The target is the tRNA threonylcarbamoyladenosine biosynthesis protein TsaE from Campylobacterota: MEVVAPLVDVESVAKSVIASVRKSAGESAVILLYGELAAGKTTLVSKIVELLGGGVATSPTFSLQQCYGAKLFHYDFYRVDFEEILSLGLIDEFEKSGWHFVEWADKELKVLLLDAGFTLFELNIEASGTKERKYRLKAIDA

The starting design is a minibinder of 63 residues: GLERILRRMLARYRREGDEETARLLEEKIAELERGEEVVMNHYSVRPDREVFLNFRYIPPSLQ

Computed backbone of the complex, before any changes:
């Protein structure tokens, strides 16, 4: 899936992401989000959570993880590196059934989850001119 | 922790018939069970891609 949309149209993008993940995934998926600061990663995940019935989302930047019901998980690893993620035991959370949205995943985390057989998607958010973002979602073969 | 993920990987590589990788993972799991430092430098070539897994884990008992 690839979409260019204004920043204000985040809901339409969120609906497209949900549809694309549902086509390719069963009950569990890990969605890695890429983009610079202020690219709109947290805003997009918050809208997805809202549309899936998770209520009002709050940022996981300081808590590292937020859970919405039993099946929606949002992570922000900006403040921690891969070795800290292992030491904190956060890797076990990905085994929970549901959708896992990960901001600021490093390369080691991606490779570990892929090699362990998790269903992974990458969602890239890039500037497109001054007022739009390019969103690209792709499944990663295990 | 890390042990559960490595066991998931081990199960996968056993199903795929990669006995060399399975033995490596068994060794790393045993190191974790003994409370030892684990260094992973795993390279494999699959039909569709290369896999590089490179990390060091120092268990809390050694920190």
């Amino acid at each position: 899936m690839e979409v260019v949309a204004p920043l204000v149209d985040v809901e339409s993008v969120a609906k497209s992401v949900i549809a694309s993940v549902r086509k390719s995934a069963g009950e569990s998926a890990v969605i890695l989000l890429y983009g610079e600061l202020a690219a709109g990663k947290t805003t997009l995940v918050s809208k997805i959570v809202e549309l899936l019935g998770g209520g009002v989302a709050t940022s996981p930047t300081f808590s590292l993880q937020q859970c919405y019901g039993a099946k929606l998980f949002h992570y922000d690893f900006y403040r921690v590196d891969f070795e800290e993620i292992l030491s904190l035991g956060l890797i076990d959370e990905f085994e929970k059934s549901g959708w896992h949205f990960v901001e600021w995943a490093d390369k080691e985390l991606k490779v570990l989850l892929l090699d362990a057989g998790f269903t992974l998607f990458e969602l890239n958010i890039e500037a497109s001119g001054t007022k739009e973002r390019k969103y690209r979602l792709k499944a990663i073969d295990a | 922790g890390l042990e559960r993920i490595l066991r998931r990987m081990l199960a996968r590589y056993r199903r795929e018939g990669d006995e060399e990788t399975a033995r490596l993972l068994e060794e790393k799991i045993a190191e974790l069970e003994r409370g030892e430092e684990v260094v992973m430098n795993h390279y494999s070539v699959r039909p569709d891609r290369e896999v590089f897994l490179n990390f060091r884990y120092i268990p809390p008992s050694l920190q």

The site on TsaE is mostly helical. It mixes nonpolar target residues (Phe82, Leu86, Ile91, Val111, Leu112, Leu114, Ala116, Phe118) with charged ones, including Glu83, Asp92, Glu95, Lys107, Glu108, Lys110 and Asp115, and reaches the target's last residue, Ala142.

All structures and effects on binding here are computed predictions, not measurements. Each step mutates the best binder so far, called the reference. Residues belong to the binder unless marked as the target's.

## Step 1: Positions 9, 12, 46 and 49

The predicted effect of p.Met9Phe, p.Arg12Asn, p.Arg46Gln and p.Arg49Phe on affinity is detrimental. They remove three positive charges and add two aromatic rings across the first helix and a loop. Neither the start nor this variant can be placed reliably on the target, so contacts offer no explanation.

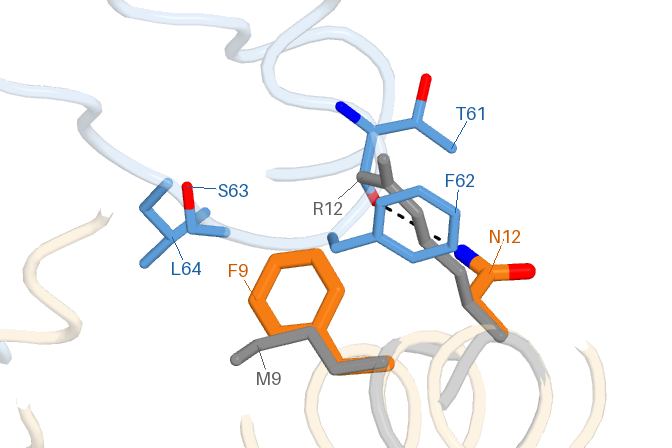
Overlay of p.Arg12Asn and p.Met9Phe near target Thr61 to Leu64, with old side chains gray, new ones orange and target residues blue. These views use one predicted model apiece and draw its polar contacts as dashes; a bond that most other predictions lack is treated as absent in the text.

## Step 2: Positions 45, 49 and 51

Together, p.Val45Pro, p.Arg49Gly and p.Val51Tyr seem to enhance predicted affinity, and the variant becomes the reference. The binder now has a defined pose, with Tyr51 lying against target Val111 and Leu114. Pro45 and Gly49 make no lasting contact, though they may reshape the loop, since proline restricts a backbone and glycine frees it. The three share the credit.

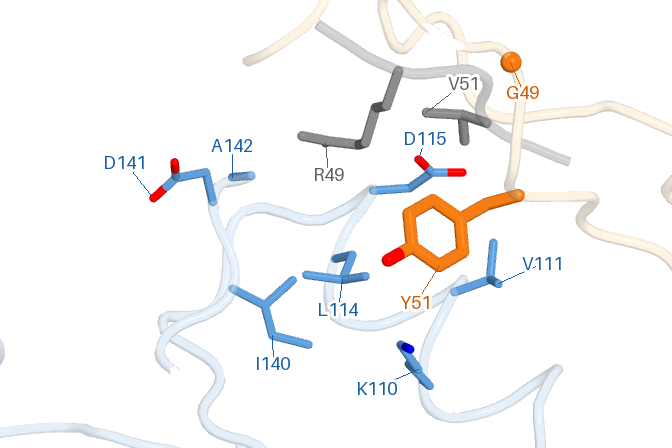
p.Val51Tyr and p.Arg49Gly, with target Val111, Leu114 and Asp115.

## Step 3: Positions 1, 51 and 52

If p.Gly1Ser, p.Tyr51Val and p.Phe52Leu are tested, they are expected to come out about level with the reference, which stays. Ser1 keeps the backbone hydrogen bond to target Asp92. The smaller Val51 holds target Val111 but no longer reaches target Leu114, and Leu52 gives up only glancing contacts. Meanwhile, Tyr13 settles against target Asp115.

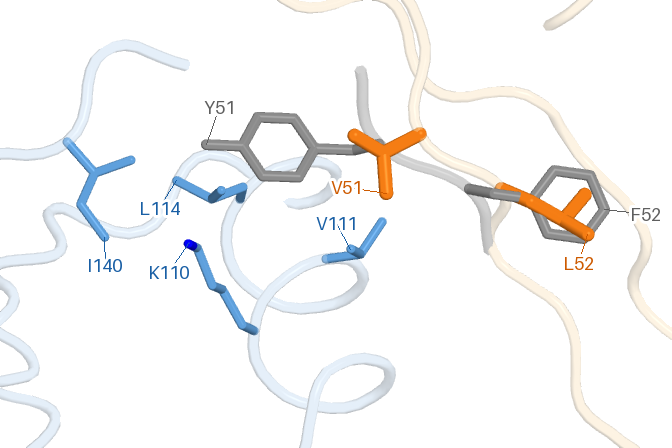
p.Tyr51Val and p.Phe52Leu, with target Lys110, Val111 and Leu114.

## Step 4: Positions 32, 49 and 51

For p.Leu32Val, p.Gly49Arg and p.Tyr51Val, the affinity forecast is essentially flat, and none is kept. Position 32, in the second helix, has no steady contact either way. Arg49 only brushes the target, and Val51 again loses target Leu114. Tyr13 and Pro45 gain packing against target Asp115, perhaps offsetting contacts lost by Ser44, Arg46 and Leu53.

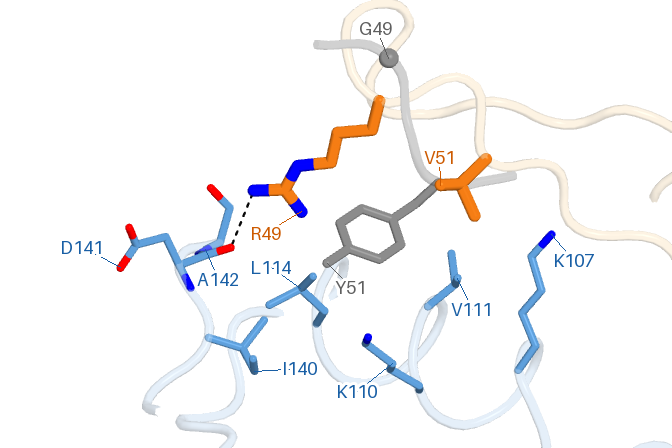
p.Tyr51Val and p.Gly49Arg, with target Val111, Leu114, Asp141 and Ala142.

## Step 5: Position 9

The computed effect of p.Met9Val on affinity is beneficial, and it is carried forward. Valine, in the first helix, rests against target Asp115 and Ala116 just as methionine does. Leu2 gains contact with target Leu86, while target Asp115 loses packing from Arg12 and a hydrogen bond from Tyr13. The shorter side chain may let the helix seat differently in this background.

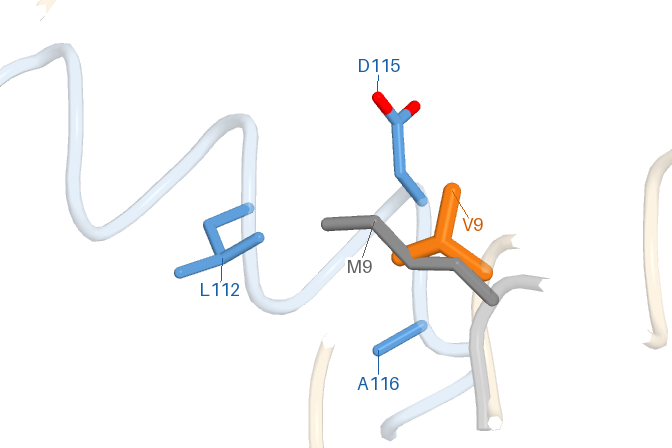
p.Met9Val, with target Leu112, Asp115 and Ala116.

## Step 6: Position 54

The mutation p.Asn54Pro seems to diminish predicted affinity. Asn54 only grazes target Glu108, but with proline there, neighbouring Leu53 leaves target Leu112, and Arg46 loses its packing and hydrogen bond with target Leu114. Proline's constrained backbone probably disturbs the surrounding loop.

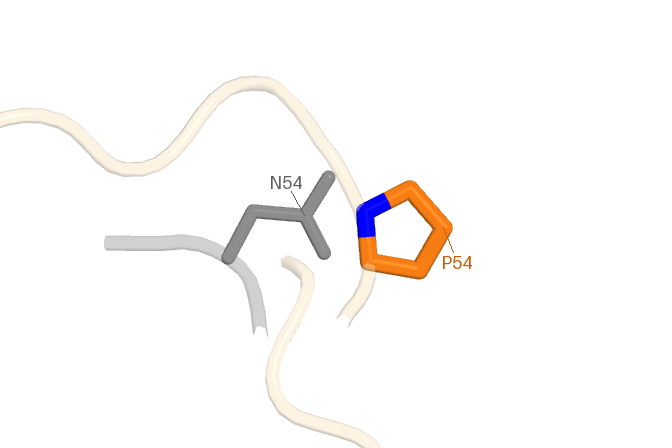
Overlay of p.Asn54Pro, with no target residue near enough to draw.

## Step 7: Positions 9, 49, 51 and 52

If p.Val9Met, p.Gly49Arg, p.Tyr51Val and p.Phe52Glu are tested, they are predicted to finish far ahead of the reference, and all four are kept. Met9 adds target Leu112 to valine's contacts. Arg49 lies along target Val111 and forms a salt bridge with target Asp115, while Val51 shifts to target Lys107 and Glu108. Target Asp115 also trades its bonds with Arg12 and Ser44 for hydrogen bonds from Tyr13 and Tyr43.

Three of these mutations restore starting residues, leaving only Pro45 and Glu52 different from the start. Glu52 has no steady target contact, so the pair may work by arranging the loop. A residue's value evidently can depend on its neighbours.

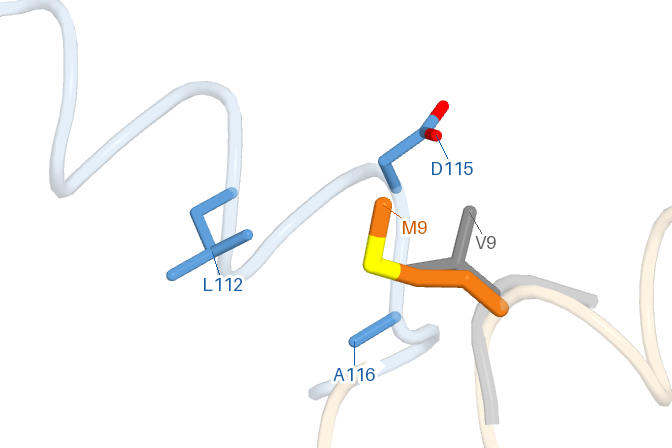
p.Val9Met, with target Leu112, Asp115 and Ala116.

## Step 8: Positions 4, 43 and 49

With p.Arg4Met, p.Tyr43Phe and p.Arg49Pro, modelled affinity is sharply down. Each removes a polar interaction: Met4 cannot form a salt bridge with target Glu95, Phe43 lacks the hydroxyl that bonds to target Asp115, and Pro49 loses the salt bridge to that same aspartate. Glu50 also parts from target Lys110, and Leu53 from target Val111 and Leu112. No single mutation can be blamed.

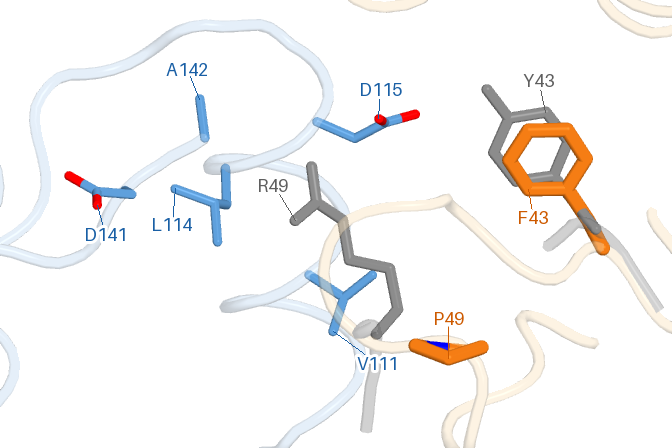
p.Arg49Pro and p.Tyr43Phe, with target Val111, Leu114 and Asp115.

## Step 9: Position 48

The predicted effect of p.Asp48Asn on affinity is strongly detrimental. Neither residue contacts the target steadily, yet the next three all lose something: Arg49 its packing against target Val111, Glu50 its salt bridge with target Lys110, and Val51 its contact with target Glu108. Since asparagine is nearly the same shape, aspartate's charge may be what helps organize this loop.

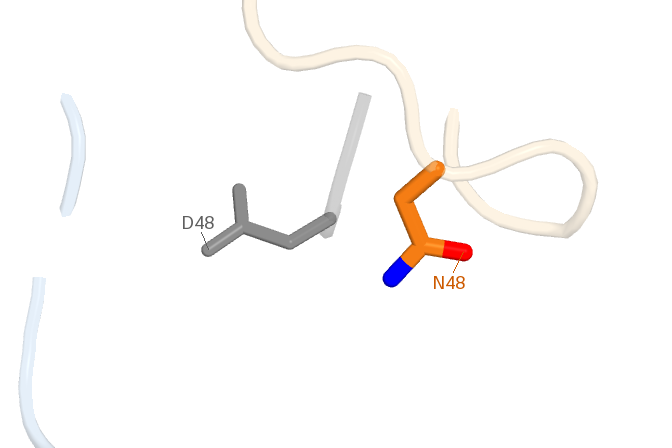
p.Asp48Asn, with no target residue near enough to draw.

## Step 10: Positions 1 and 33

The pair p.Gly1Ser and p.Glu33Arg seems to diminish computed affinity greatly. Ser1 preserves the backbone bond to target Asp92, and position 33 has no lasting target partner before or after. Even so, the same three loop contacts disappear as in step 9. The charge reversal in the second helix may act indirectly, but the contacts do not show how.

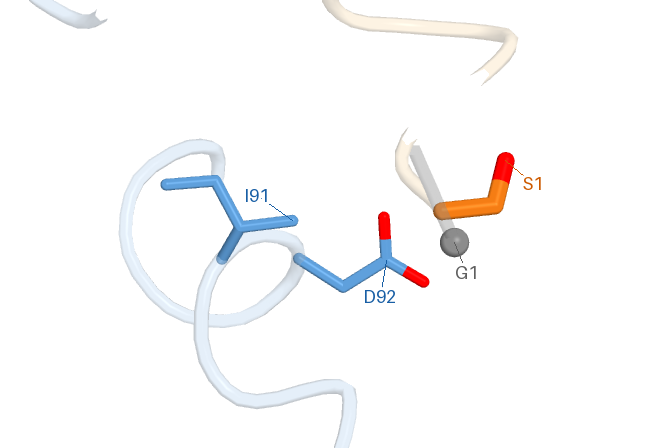
p.Gly1Ser, with target Ile91 and Asp92.

## Step 11: Positions 4 and 44

If p.Arg4Gly and p.Ser44Ala are tested, they are expected to come out ahead of the reference, and both are carried forward. Gly4, in the first helix, gives up the salt bridge with target Glu95, while loop position 44 has no steady contact in either form. The contacts do not explain the gain, though they suggest that this salt bridge is dispensable.

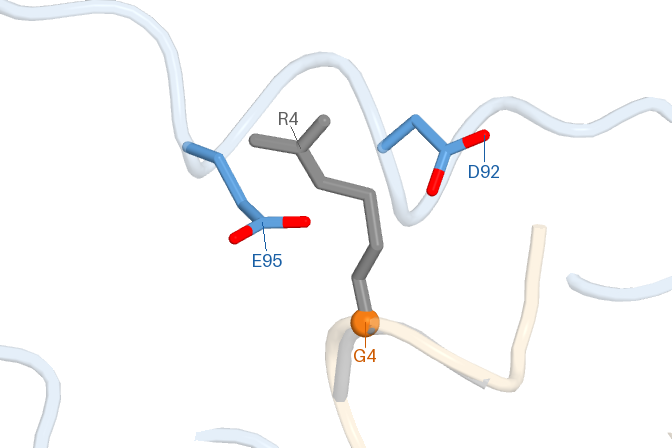
p.Arg4Gly, with target Asp92 and Glu95.

## Step 12: Positions 13, 46, 53 and 63

For p.Tyr13His, p.Arg46Tyr, p.Leu53Met and p.Gln63Leu, the affinity forecast is steeply down. His13 keeps tyrosine's interactions with target Asp115, Tyr46 adds packing and hydrogen bonds around target Leu114 and Asp115, and Met53 also reaches target Phe82. Leu63 stays unengaged. However, Arg49 loses target Val111 and Leu114, and Arg12 its bond to target Ala142. Tyr46 may be displacing more useful partners, so new contacts need weighing against those they replace.

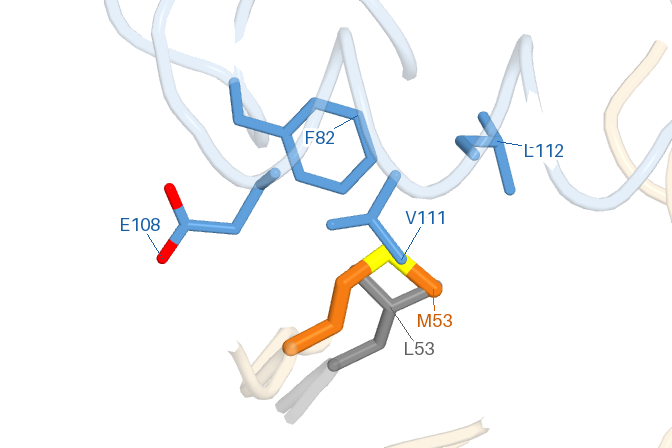
p.Leu53Met, with target Phe82, Glu108, Val111 and Leu112.

## Step 13: Positions 5 and 46

The modelled effect of p.Ile5Lys and p.Arg46Leu on affinity is severely detrimental, and the binder no longer docks reliably. In the reference, Ile5 nestles among target Ile91, Glu95, Leu112 and Phe118, whereas Arg46 only skims the surface. Burying a charge in that largely nonpolar patch is the likelier cause, although the mutations are not separated.

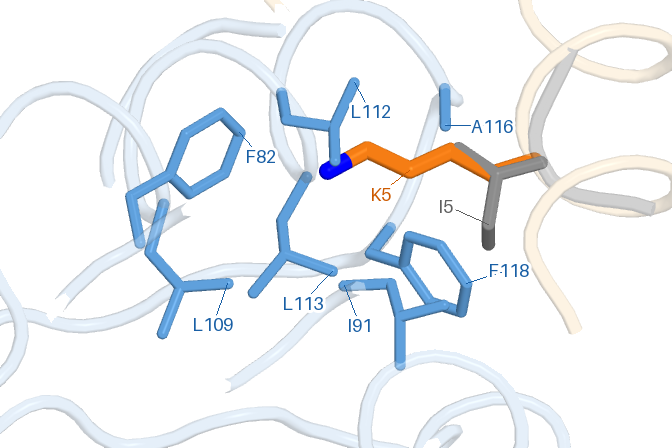
Overlay of p.Ile5Lys, with target Ile91, Leu112 and Phe118.

## Step 14: Positions 5 and 55

Together, p.Ile5Asn and p.Phe55His seem to diminish predicted affinity greatly, leaving no dependable pose. Phe55, on the second strand, normally covers target Phe82, Glu83 and Leu86. Both replacements are roughly the size of the originals but more polar, which suggests that filling the space is not enough at one or both positions.

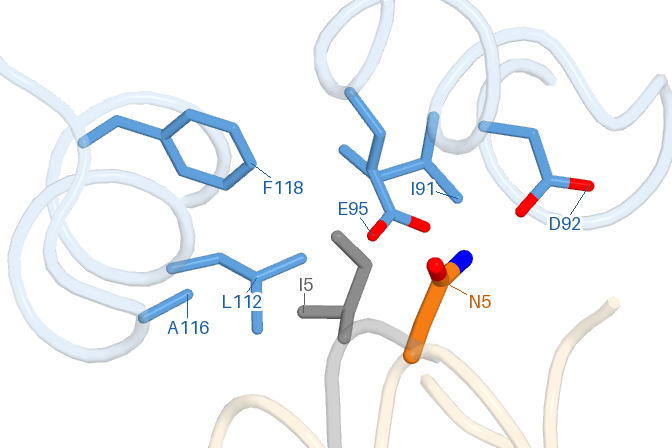
Overlay of p.Ile5Asn, with target Ile91, Glu95, Leu112 and Phe118.

## Step 15: Positions 8, 51 and 55

If p.Arg8His, p.Val51Lys and p.Phe55Lys are tested, they are predicted to fall far behind the reference. The pose becomes uncertain, and each could contribute. Histidine may be too short to copy Arg8, which bonds to the backbone of target Ala116 and lies against target Phe118. Lys51 would bring a like charge near target Lys107, and Lys55 would put a charge against nonpolar surface.

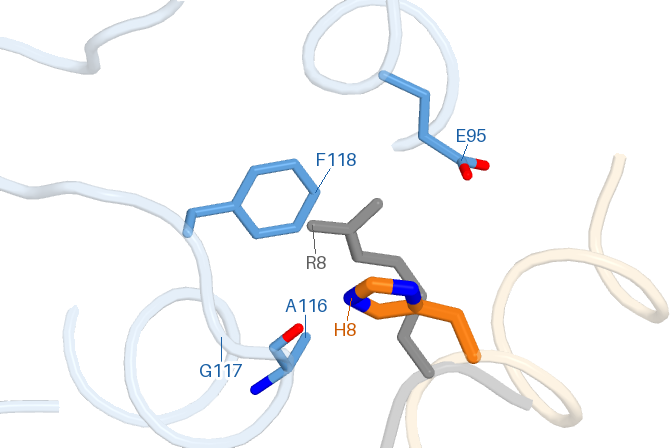
Overlay of p.Arg8His, with target Ala116, Gly117 and Phe118.

## Step 16: Positions 5 and 12

With p.Ile5Thr and p.Arg12Glu, computed affinity is far down, and no clear pose emerges. Threonine is branched like isoleucine but smaller and more polar. Arg12 hydrogen-bonds to the backbone of target Leu114 and Ala142, a donor role that glutamate's side chain cannot fill. Either change could account for the loss.

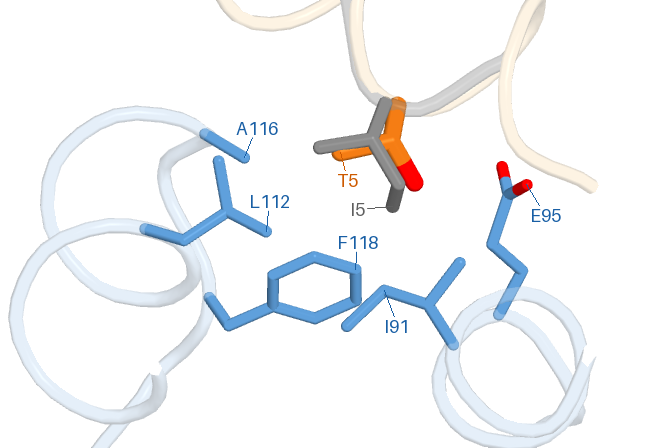
Overlay of p.Ile5Thr, with target Ile91, Leu112 and Phe118.

## Step 17: Position 1

The expected effect of p.Gly1Ser on affinity is essentially none, and Gly1 stays. Serine keeps the backbone hydrogen bond to target Asp92 and adds one to target Glu95, to no evident benefit. This points to p.Glu33Arg as the likely problem in step 10, although the reference has changed since then.

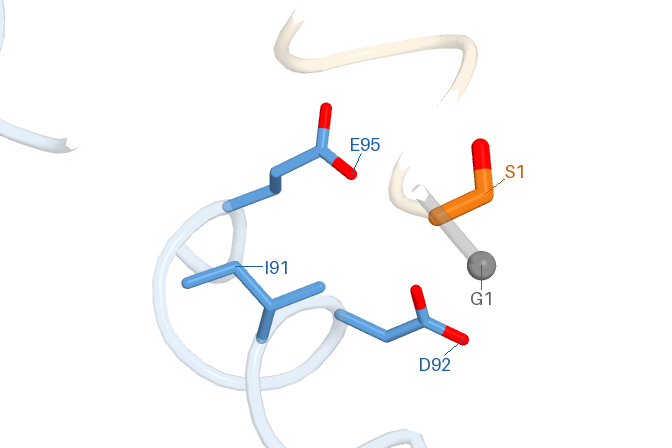
p.Gly1Ser, with target Ile91, Asp92 and Glu95.

## Step 18: Positions 8 and 53

The pair p.Arg8Asn and p.Leu53His seems to diminish modelled affinity drastically, and the binder's placement becomes unreliable. In the reference, Leu53 sits against target Glu108, Val111 and Leu112. Polar histidine probably suits that mostly greasy surface poorly, while asparagine lacks arginine's reach toward target Ala116 and Phe118.

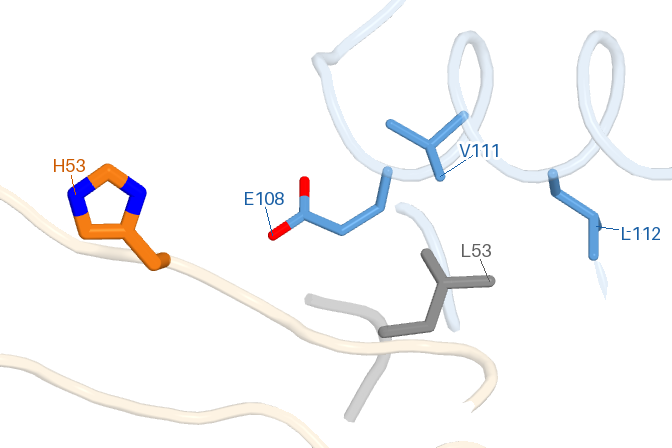
Overlay of p.Leu53His, with target Glu108, Val111 and Leu112.

## Step 19: Positions 1, 4 and 48

If p.Gly1Ser, p.Gly4Arg and p.Asp48Asn are tested, they are expected to trail the reference by a wide margin. Ser1 keeps its backbone bond, and Arg4 restores the salt bridge with target Glu95. However, Arg49 loses target Val111, Glu50 loses target Lys107, and Arg12 trades the backbone of target Ala142 for that of target Asp115. Given step 9, p.Asp48Asn is the main suspect.

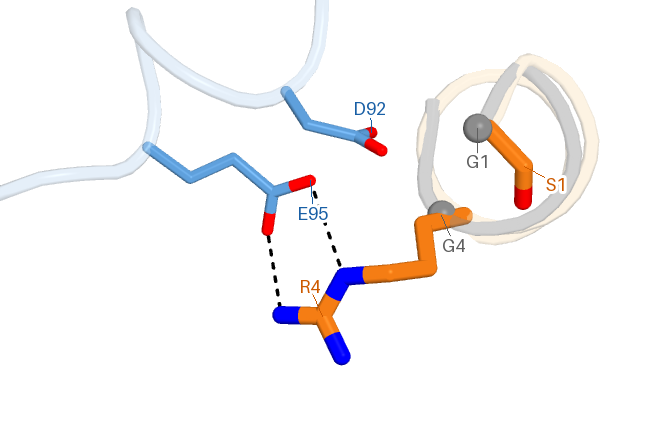
p.Gly1Ser and p.Gly4Arg, with target Asp92 and Glu95.

## What TsaE asks of a binder

The best design overall is the reference from step 11: GLEGILRRMLARYRREGDEETARLLEEKIAELERGEEVVMNHYAPRPDREVELNFRYIPPSLQ

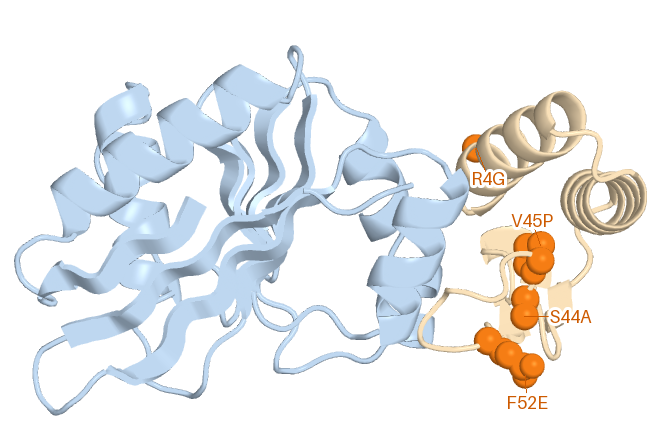
The final complex, with the target pale blue, the binder pale orange and side chains that differ from the start as orange spheres.

This design carries p.Arg4Gly, p.Ser44Ala, p.Val45Pro and p.Phe52Glu. It has a confidently modelled interface and is predicted to bind far better than the start. The main contacts all come from residues present in the starting sequence, so the mutations probably help by positioning them.

The predictions favor nonpolar side chains on the target's nonpolar surface. Ile5 meets target Ile91, Leu112 and Phe118, Leu53 meets target Val111 and Leu112, and Phe55 meets target Phe82 and Leu86. Met9, Val51 and Tyr57 extend this packing, with valine at 9 and tyrosine at 51 also accommodated in earlier backgrounds.

Around that core, they favor hydrogen-bond donors and complementary charges. Tyr13, Tyr43 and Arg49 converge on target Asp115, the long side chains of Arg8 and Arg12 reach the target's backbone, and Glu50 pairs with target Lys110. Gly1 and Arg56 add backbone bonds to target Asp92 and Glu83, respectively.

The predictions disfavor polar replacements at 5, 53 and 55, shorter side chains at 8 and an acid at 12, though that evidence comes from combined mutations. They also disfavor proline at 54, asparagine at 48 and probably arginine at 33, positions that have little or no contact with the target but appear to support the residues that do.